Side-chain replacements in a minibinder against gluconokinase

The target was gluconokinase: MTPKTPRIVVMGVSGCGKSLTGARLAQELGVPFFDADDYHSRANVEKMAAGIPLTDEDRLGWLDDLAELIRREEGGLVLACSALKRVYRKRLQGGSPETRFVYLKGDFETIWARHSSRTDHYFNGHAMLESQFHLLEEPGPGENAVAVDVSGTPEQVIRHCLVGLGYDRPL

The starting binder was: GPFYIREEELSEEEKAGVEEFIRLFNEYQRTGDAGEAQRQFQELLAQFEGNPEFQEKLRQLMSSYEREFS

Modelled complex:
Amino acid sequence: MTPKTPRIVVMGVSGCGKSLTGARLAQELGVPFFDADDYHSRANVEKMAAGIPLTDEDRLGWLDDLAELIRREEGGLVLACSALKRVYRKRLQGGSPETRFVYLKGDFETIWARHSSRTDHYFNGHAMLESQFHLLEEPGPGENAVAVDVSGTPEQVIRHCLVGLGYDRPL
Amino acid sequence: GPFYIREEELSEEEKAGVEEFIRLFNEYQRTGDAGEAQRQFQELLAQFEGNPEFQEKLRQLMSSYEREFS
């Protein structure tokens, strides 16, 4: 069988390398790369700037807009999105059930070491990552997801993404 | 990327404010209750009424955290 059109969401906690890995994966697959943070509605952007928390409806609406982006890119895409909860991942698949997740997996210590800080002088940095690990619902066996260890070189991570997605070699 | 605040930029009162923000945001993520989160955040901002520079940092935290947890 020919490979499926690549409709891929690269997910994980802050600092796991979603954007770098996602952009390189998109390049290897010959498809555009998108960052979910760029696709909040103007209303959501204005709320966040005013310090008004997003409601469930606001967040799900944003995920629906991303699902529509995934559907309408006929040649495929790679999207970077944290997608920490199972319900978010299900929502993203709403427009295209063949959407696959690449979960960039690493333990707290590994991910923390990759932050650009020279030291732990950032007051809120450690706590934010702790909170994300507590919120994270790792993809389960019944989800259309591939776990890829973040350890190793960027080239090794990309190769593992390609293999796990069923692309036997980088082209 | 995420909005981070360096420790040396914060007074002890401001550190307590950031800790309170972290607690209210974690509760908001757990419950999904945006209305209660907004109420608590406005109370937090009111504690720093005379410090608009720090109020703006708190708003930047809310914006950054919302993006990073989505």

All structures and binding effects described here were predicted by computation, and none was measured.

The first step was R to Y at position 67, in the binder's third helix, where the arginine lay against target M48. The predicted result was enhanced binding, and this design became the parent, the best so far and the base for further replacements. The tyrosine kept the M48 contact and also reached target D37 and H40. A broad ring probably covered this patch better than a flexible, charged chain.

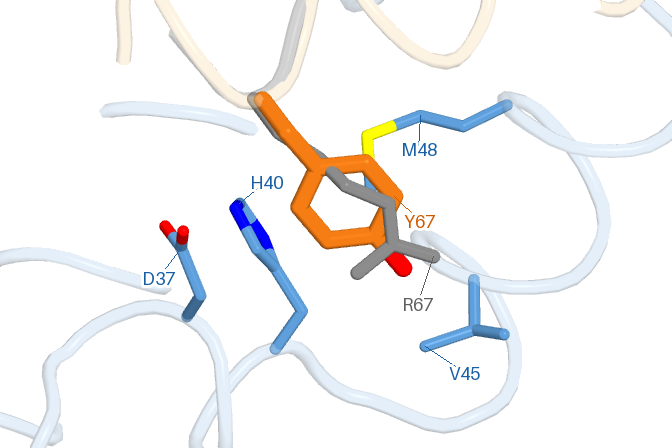
R to Y at position 67, with the old side chain in gray, the new one in orange, and target D37, H40, V45 and M48 in blue. Only one of the repeated predictions is pictured each time, with dashes for its possible hydrogen bonds; a bond that most other predictions lack is treated as absent in the text.

Next came E to L at position 19, in the first helix, where the glutamate touched target F123. With leucine in place, predicted binding stayed about level, and the parent was kept. Leucine met the same ring, so the glutamate's carbon atoms may already have supplied most of the useful contact.

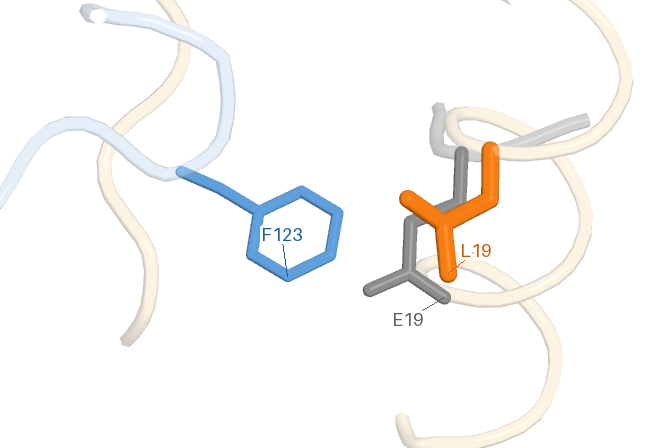
E to L at position 19, beside target F123.

Step three combined M to N at position 62 with Y to K at position 67, both in the third helix. The methionine had rested on target G51 and P53, and the tyrosine on D37, H40 and M48. The pair was predicted to be highly detrimental to binding and was dropped. Lysine still reached the tyrosine's partners, but the short, polar asparagine only grazed the target. Loss of nonpolar surface at either position could have been responsible.

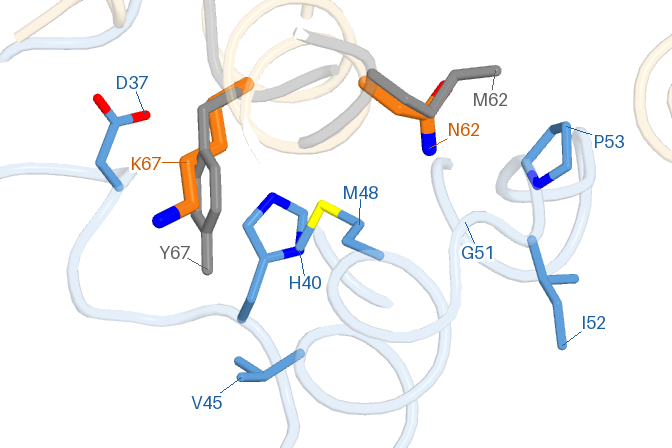
M to N at position 62 and Y to K at position 67, with target D37, H40, M48, G51 and P53.

Step four was E to A at position 68, in the third helix. The glutamate hydrogen-bonded to target S14 and touched M128, while its backbone bonded to S82 and Q132. When alanine was introduced, modelled binding held roughly steady, and the parent stayed. The side-chain contacts disappeared but the backbone bonds survived, suggesting that the glutamate side chain added little on balance.

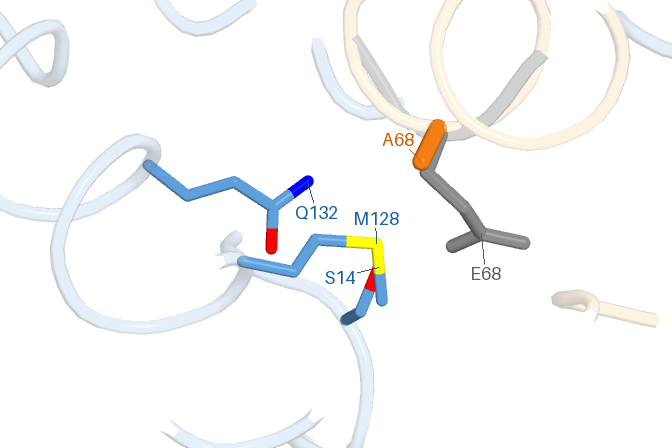
E to A at position 68, with target S14, M128 and Q132.

In the same helix, E to Q at position 66 replaced a residue that lay against target M48 and L54 and formed a salt bridge with R59. The prediction was improved binding, and this became the parent. Glutamine gave up the salt bridge, touched target M48 and P53, and hydrogen-bonded to the backbone of I52 and L54. An amide can donate as well as accept hydrogen bonds, which probably suited this loop's backbone better than a carboxylate did.

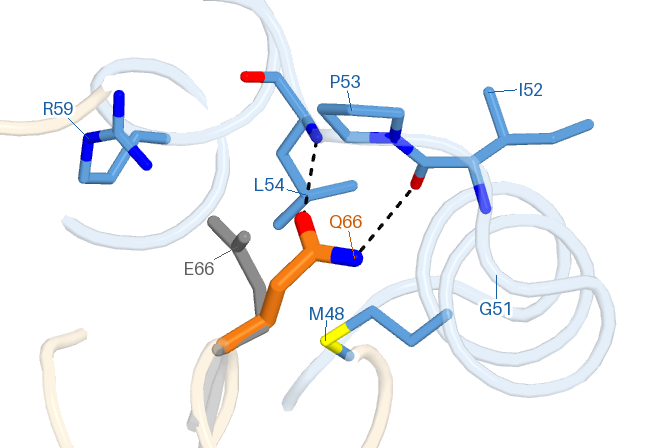
E to Q at position 66, with target M48, I52, P53, L54 and R59.

Step six tried E to L at position 19 on the new parent, where the glutamate still touched target F123. The change did not appreciably alter predicted affinity and was not kept. Leucine again took over the same contact, apparently an even exchange.

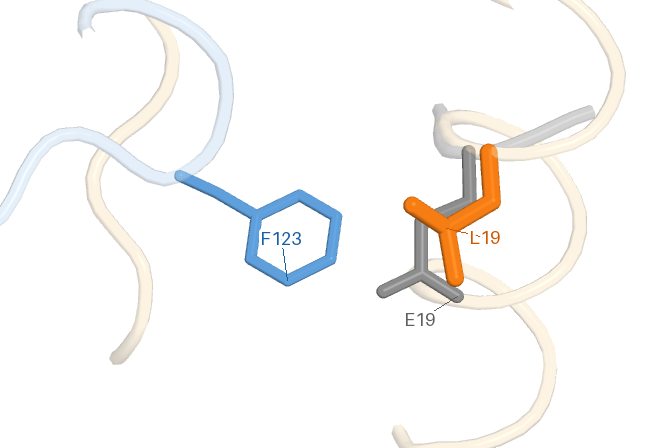
E to L at position 19, next to target F123.

Step seven changed the end of the third helix with E to P at position 68 and F to L at position 69. The glutamate had bonded to target S14, S82 and Q132, and the phenylalanine had nestled against M128, S131 and Q132. What followed was a severe impairment of predicted binding, and both were discarded. Proline touched target M128 and Q132 but made none of those hydrogen bonds, while leucine hardly reached the target. A constrained backbone, the missing ring or both may have been the cause.

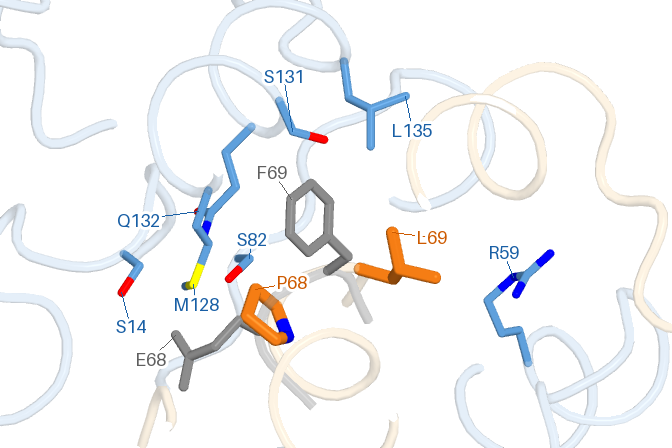
E to P at position 68 and F to L at position 69, with target S14, S82, M128, S131 and Q132.

Step eight made Y to K at position 67 alone, replacing the ring that lay on target D37, H40 and M48. With lysine in place, computed binding fell sharply, so tyrosine stayed. Of those partners, lysine held only M48. This replacement could therefore explain much of step three, and tyrosine's advantage over both arginine and lysine suggested a preference for a ring over a long cationic chain.

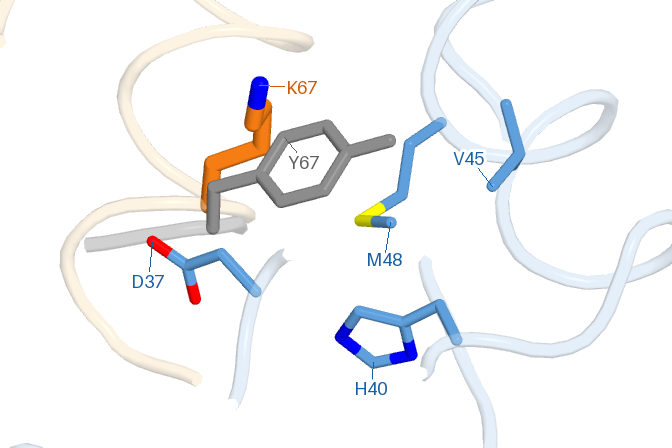
Y to K at position 67, with target D37, H40, V45 and M48.

Step nine paired V to Y at position 18 with Q to V at position 66. The first-helix valine touched target F123, and the glutamine bonded to the backbone of I52 and L54. Applied together, they were predicted to be detrimental to binding and were set aside. Binder Y18 touched target F123 and N124, while binder V66 stayed against target M48 and P53 without the hydrogen bonds. Losing those bonds was a plausible cause, though the bulkier residue at 18 could also have contributed.

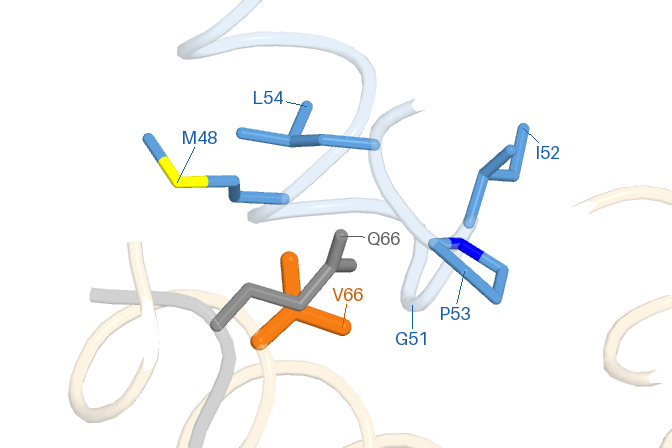
Q to V at position 66, with target M48, I52, P53 and L54.

Step ten involved two loop residues, with G to S at position 32 and S to R at position 70. The glycine had brushed target D56, and the terminal serine had rested on W62. When these were introduced into the parent, predicted binding declined steeply, and neither was kept. Binder S32 only skimmed target D56 and R59, whereas binder R70 kept target W62 and added hydrogen bonds to H40 and the A83 backbone. Binder E68 lost its backbone bond to target S82, but the contacts did not readily explain so large a decline.

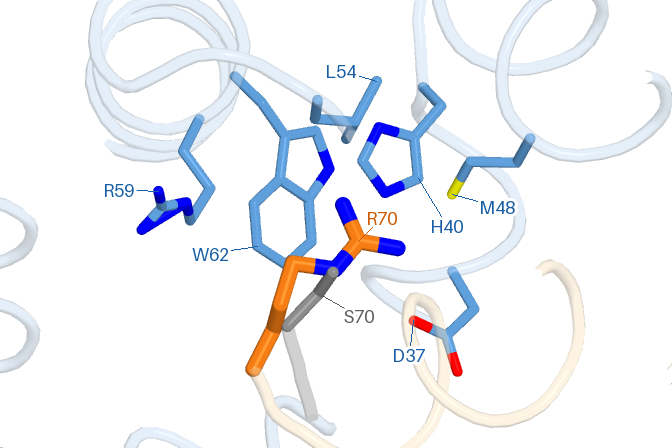
S to R at position 70, with target D37, H40, R59 and W62.

Then came A to V at position 34, in the second helix, where alanine sat against target P53 and T55. The computed outcome was impaired binding, so alanine remained. Valine touched the same residues, but binder A37 and M62 both lost contact with target P53. The branched side chain may have held its neighbors away from the loop.

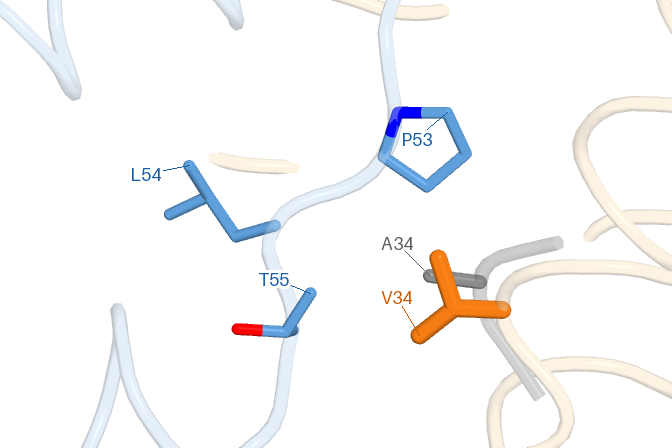
A to V at position 34, with target P53, L54 and T55.

Step twelve joined Y to I at position 28 with A to H at position 34. The first-helix tyrosine lay on target P53 and hydrogen-bonded to R59 and the L54 backbone, and the alanine touched P53 and T55. These changes greatly decreased predicted affinity and were rejected. Histidine bonded to target D56 and the L54 backbone, but isoleucine found no lasting contact. The histidine probably could not make up for the missing tyrosine, and its bulk may have carried a cost of its own.

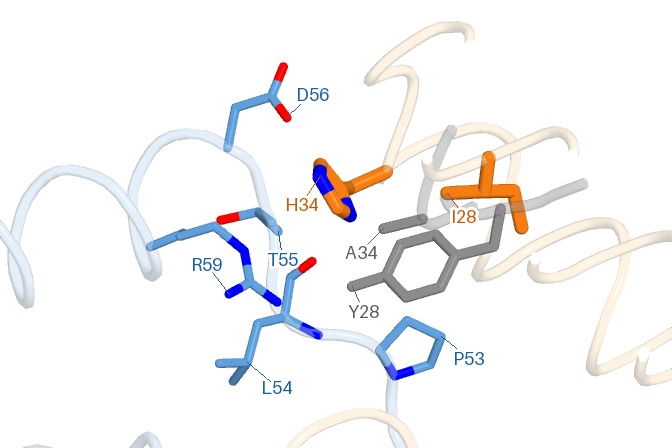
Y to I at position 28 and A to H at position 34, with target P53, L54, T55, D56 and R59.

The binder's N-terminal loop was then changed by I to N at position 5, where the isoleucine's backbone bonded to target N124 and the F123 backbone. The predicted consequence was weaker binding, and the parent stood. Asparagine made no stable contact, and binder P2, F3 and Y4 lost their respective contacts with target M128, N124 and H115. Although the bonds at position 5 came from the backbone, a hydrophobic side chain may have helped hold the loop in place.

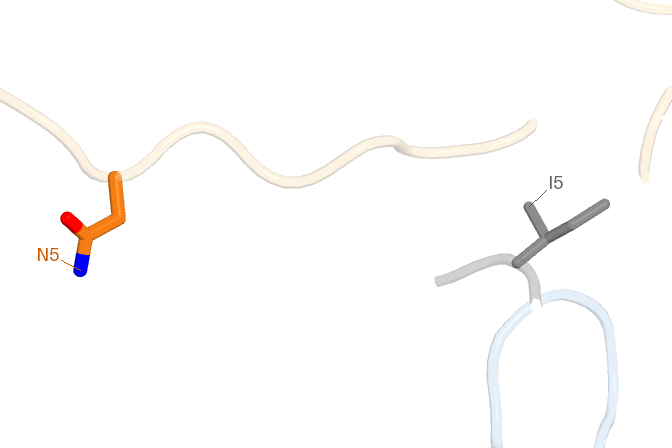
I to N at position 5, with the old binder overlaid on the new pose and no target residue near enough to draw.

Step fourteen was Y to R at position 28, replacing the tyrosine that engaged target P53, L54 and R59. With arginine in place, predicted binding fell, and it was not adopted. Arginine kept the bond to the target's L54 backbone and gained a salt bridge with D56, but it left P53 and brought a positive charge near R59. Lost packing and repulsion probably outweighed the new ion pair.

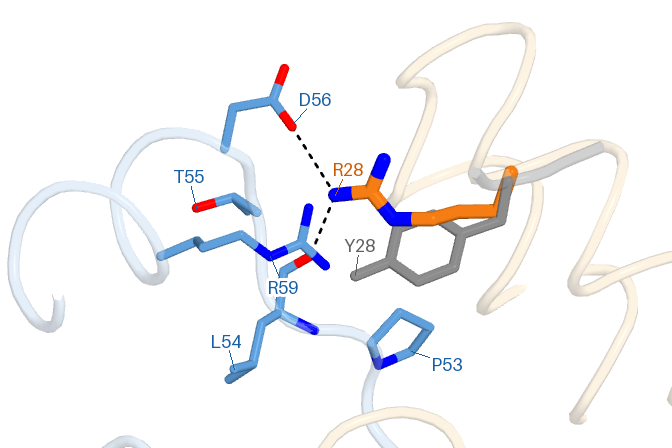
Y to R at position 28, with target P53, L54, D56 and R59.

Also in the first helix, I to L at position 22 altered a residue resting on target A127. This was predicted to be about neutral for binding, and isoleucine was retained. Leucine made only glancing contact with A127, while binder Y65 gained a hydrogen bond to target N124. Close packing here seemed either unimportant or easily compensated.

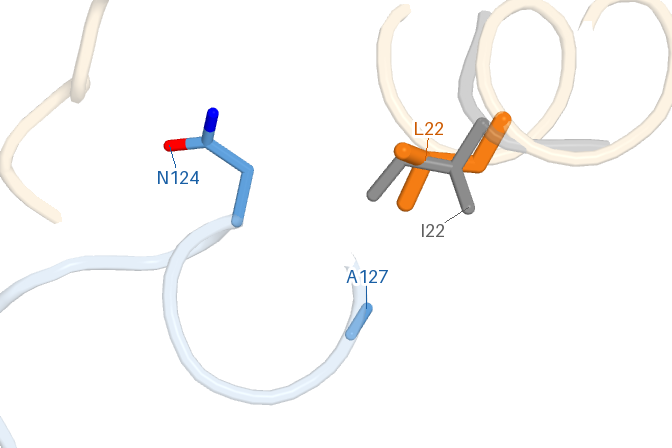
I to L at position 22, with target N124 and A127.

Step sixteen combined I to L at position 5 with E to L at position 19. The isoleucine's backbone bonded to target F123 and N124, and the glutamate touched F123. When both entered the parent, modelled binding held about steady, and neither was carried forward. Each leucine preserved its predecessor's contacts. Compared with asparagine, this supported the idea that position 5 needed hydrophobic character more than an exact shape.

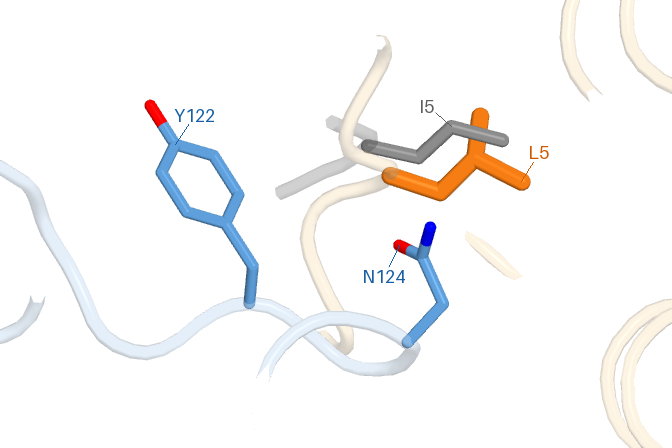
I to L at position 5, with target Y122 and N124.

Next was Y to P at position 28, again replacing the binder's link to target P53, L54 and R59. The prediction was heavily impaired binding, so tyrosine stayed. Proline had no persistent contact, and binder A34 and Q38 came away from target P53 and I52, respectively. Besides removing the ring and hydroxyl, proline may have distorted the helix, since it lacks a backbone NH.

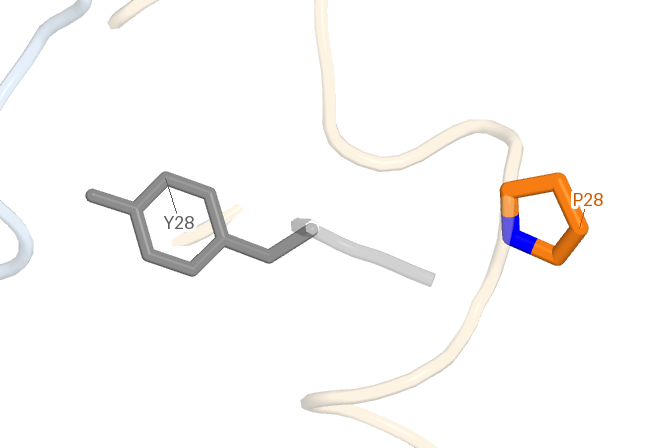
Y to P at position 28, with the old binder overlaid on the new pose and no target residue near enough to draw.

Step eighteen paired E to L at position 19 with Y to W at position 65. The glutamate touched target F123, and the third-helix tyrosine lay on M128 and bonded to the N124 backbone. Together the changes increased predicted affinity, and both were kept. Leucine stayed on target F123, while tryptophan gave up the hydrogen bond and covered A127 as well as M128. Nearby, binder F3 and I5 lost their backbone bonds to target N124, and binder I22 gained contact with it. Because L19 alone had been neutral in this parent, the larger ring at 65 was the likelier source of the gain, although it was never tried alone.

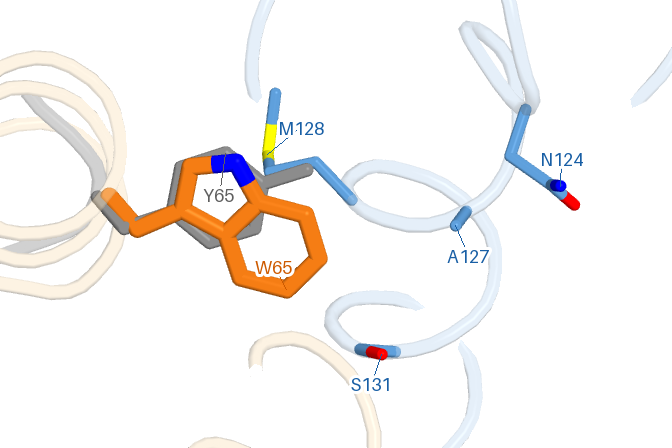
Y to W at position 65, with target N124, A127, M128 and S131.

That design was the best overall and was predicted to bind far better than the start. It carried E to L at position 19, Y to W at position 65, E to Q at position 66 and R to Y at position 67.

Its sequence was: GPFYIREEELSEEEKAGVLEFIRLFNEYQRTGDAGEAQRQFQELLAQFEGNPEFQEKLRQLMSSWQYEFS

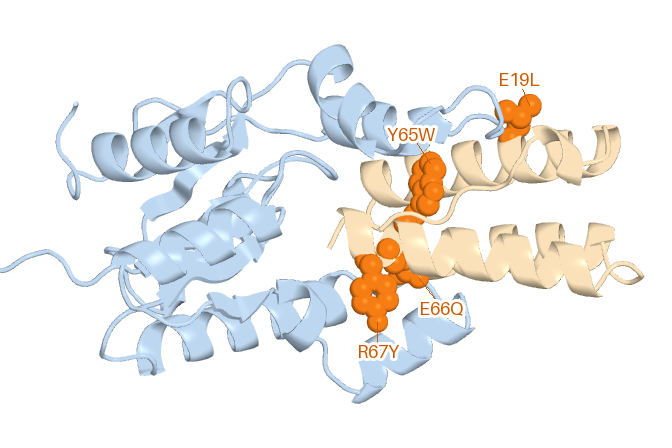
The whole final complex, with the target in pale blue, the binder in pale orange and the side chains that differ from the start as orange spheres.

Overall, the predictions favored aromatic packing and neutral hydrogen-bonding groups. In the binder's third helix, that meant tyrosine at 67 against target D37, H40 and M48, glutamine at 66 for the backbone of target I52 and L54, and probably tryptophan at 65 over target A127 and M128. Around target P53, they favored tyrosine at binder position 28 and a small residue at 34. Isoleucine or leucine at binder position 5 preserved the backbone pairing with target F123, while binder positions 19 and 22 tolerated leucine and 68 tolerated alanine.

The predictions disfavored lysine at binder position 67, arginine or proline at 28, valine at 34 and asparagine at 5. Binder V18, G32, M62, F69 and S70 were replaced only in unfavorable pairs, so the case for keeping each was less certain, as was the case against proline at 68. New salt bridges or hydrogen bonds did not by themselves ensure better predicted binding, especially when they came at the cost of a well-seated ring.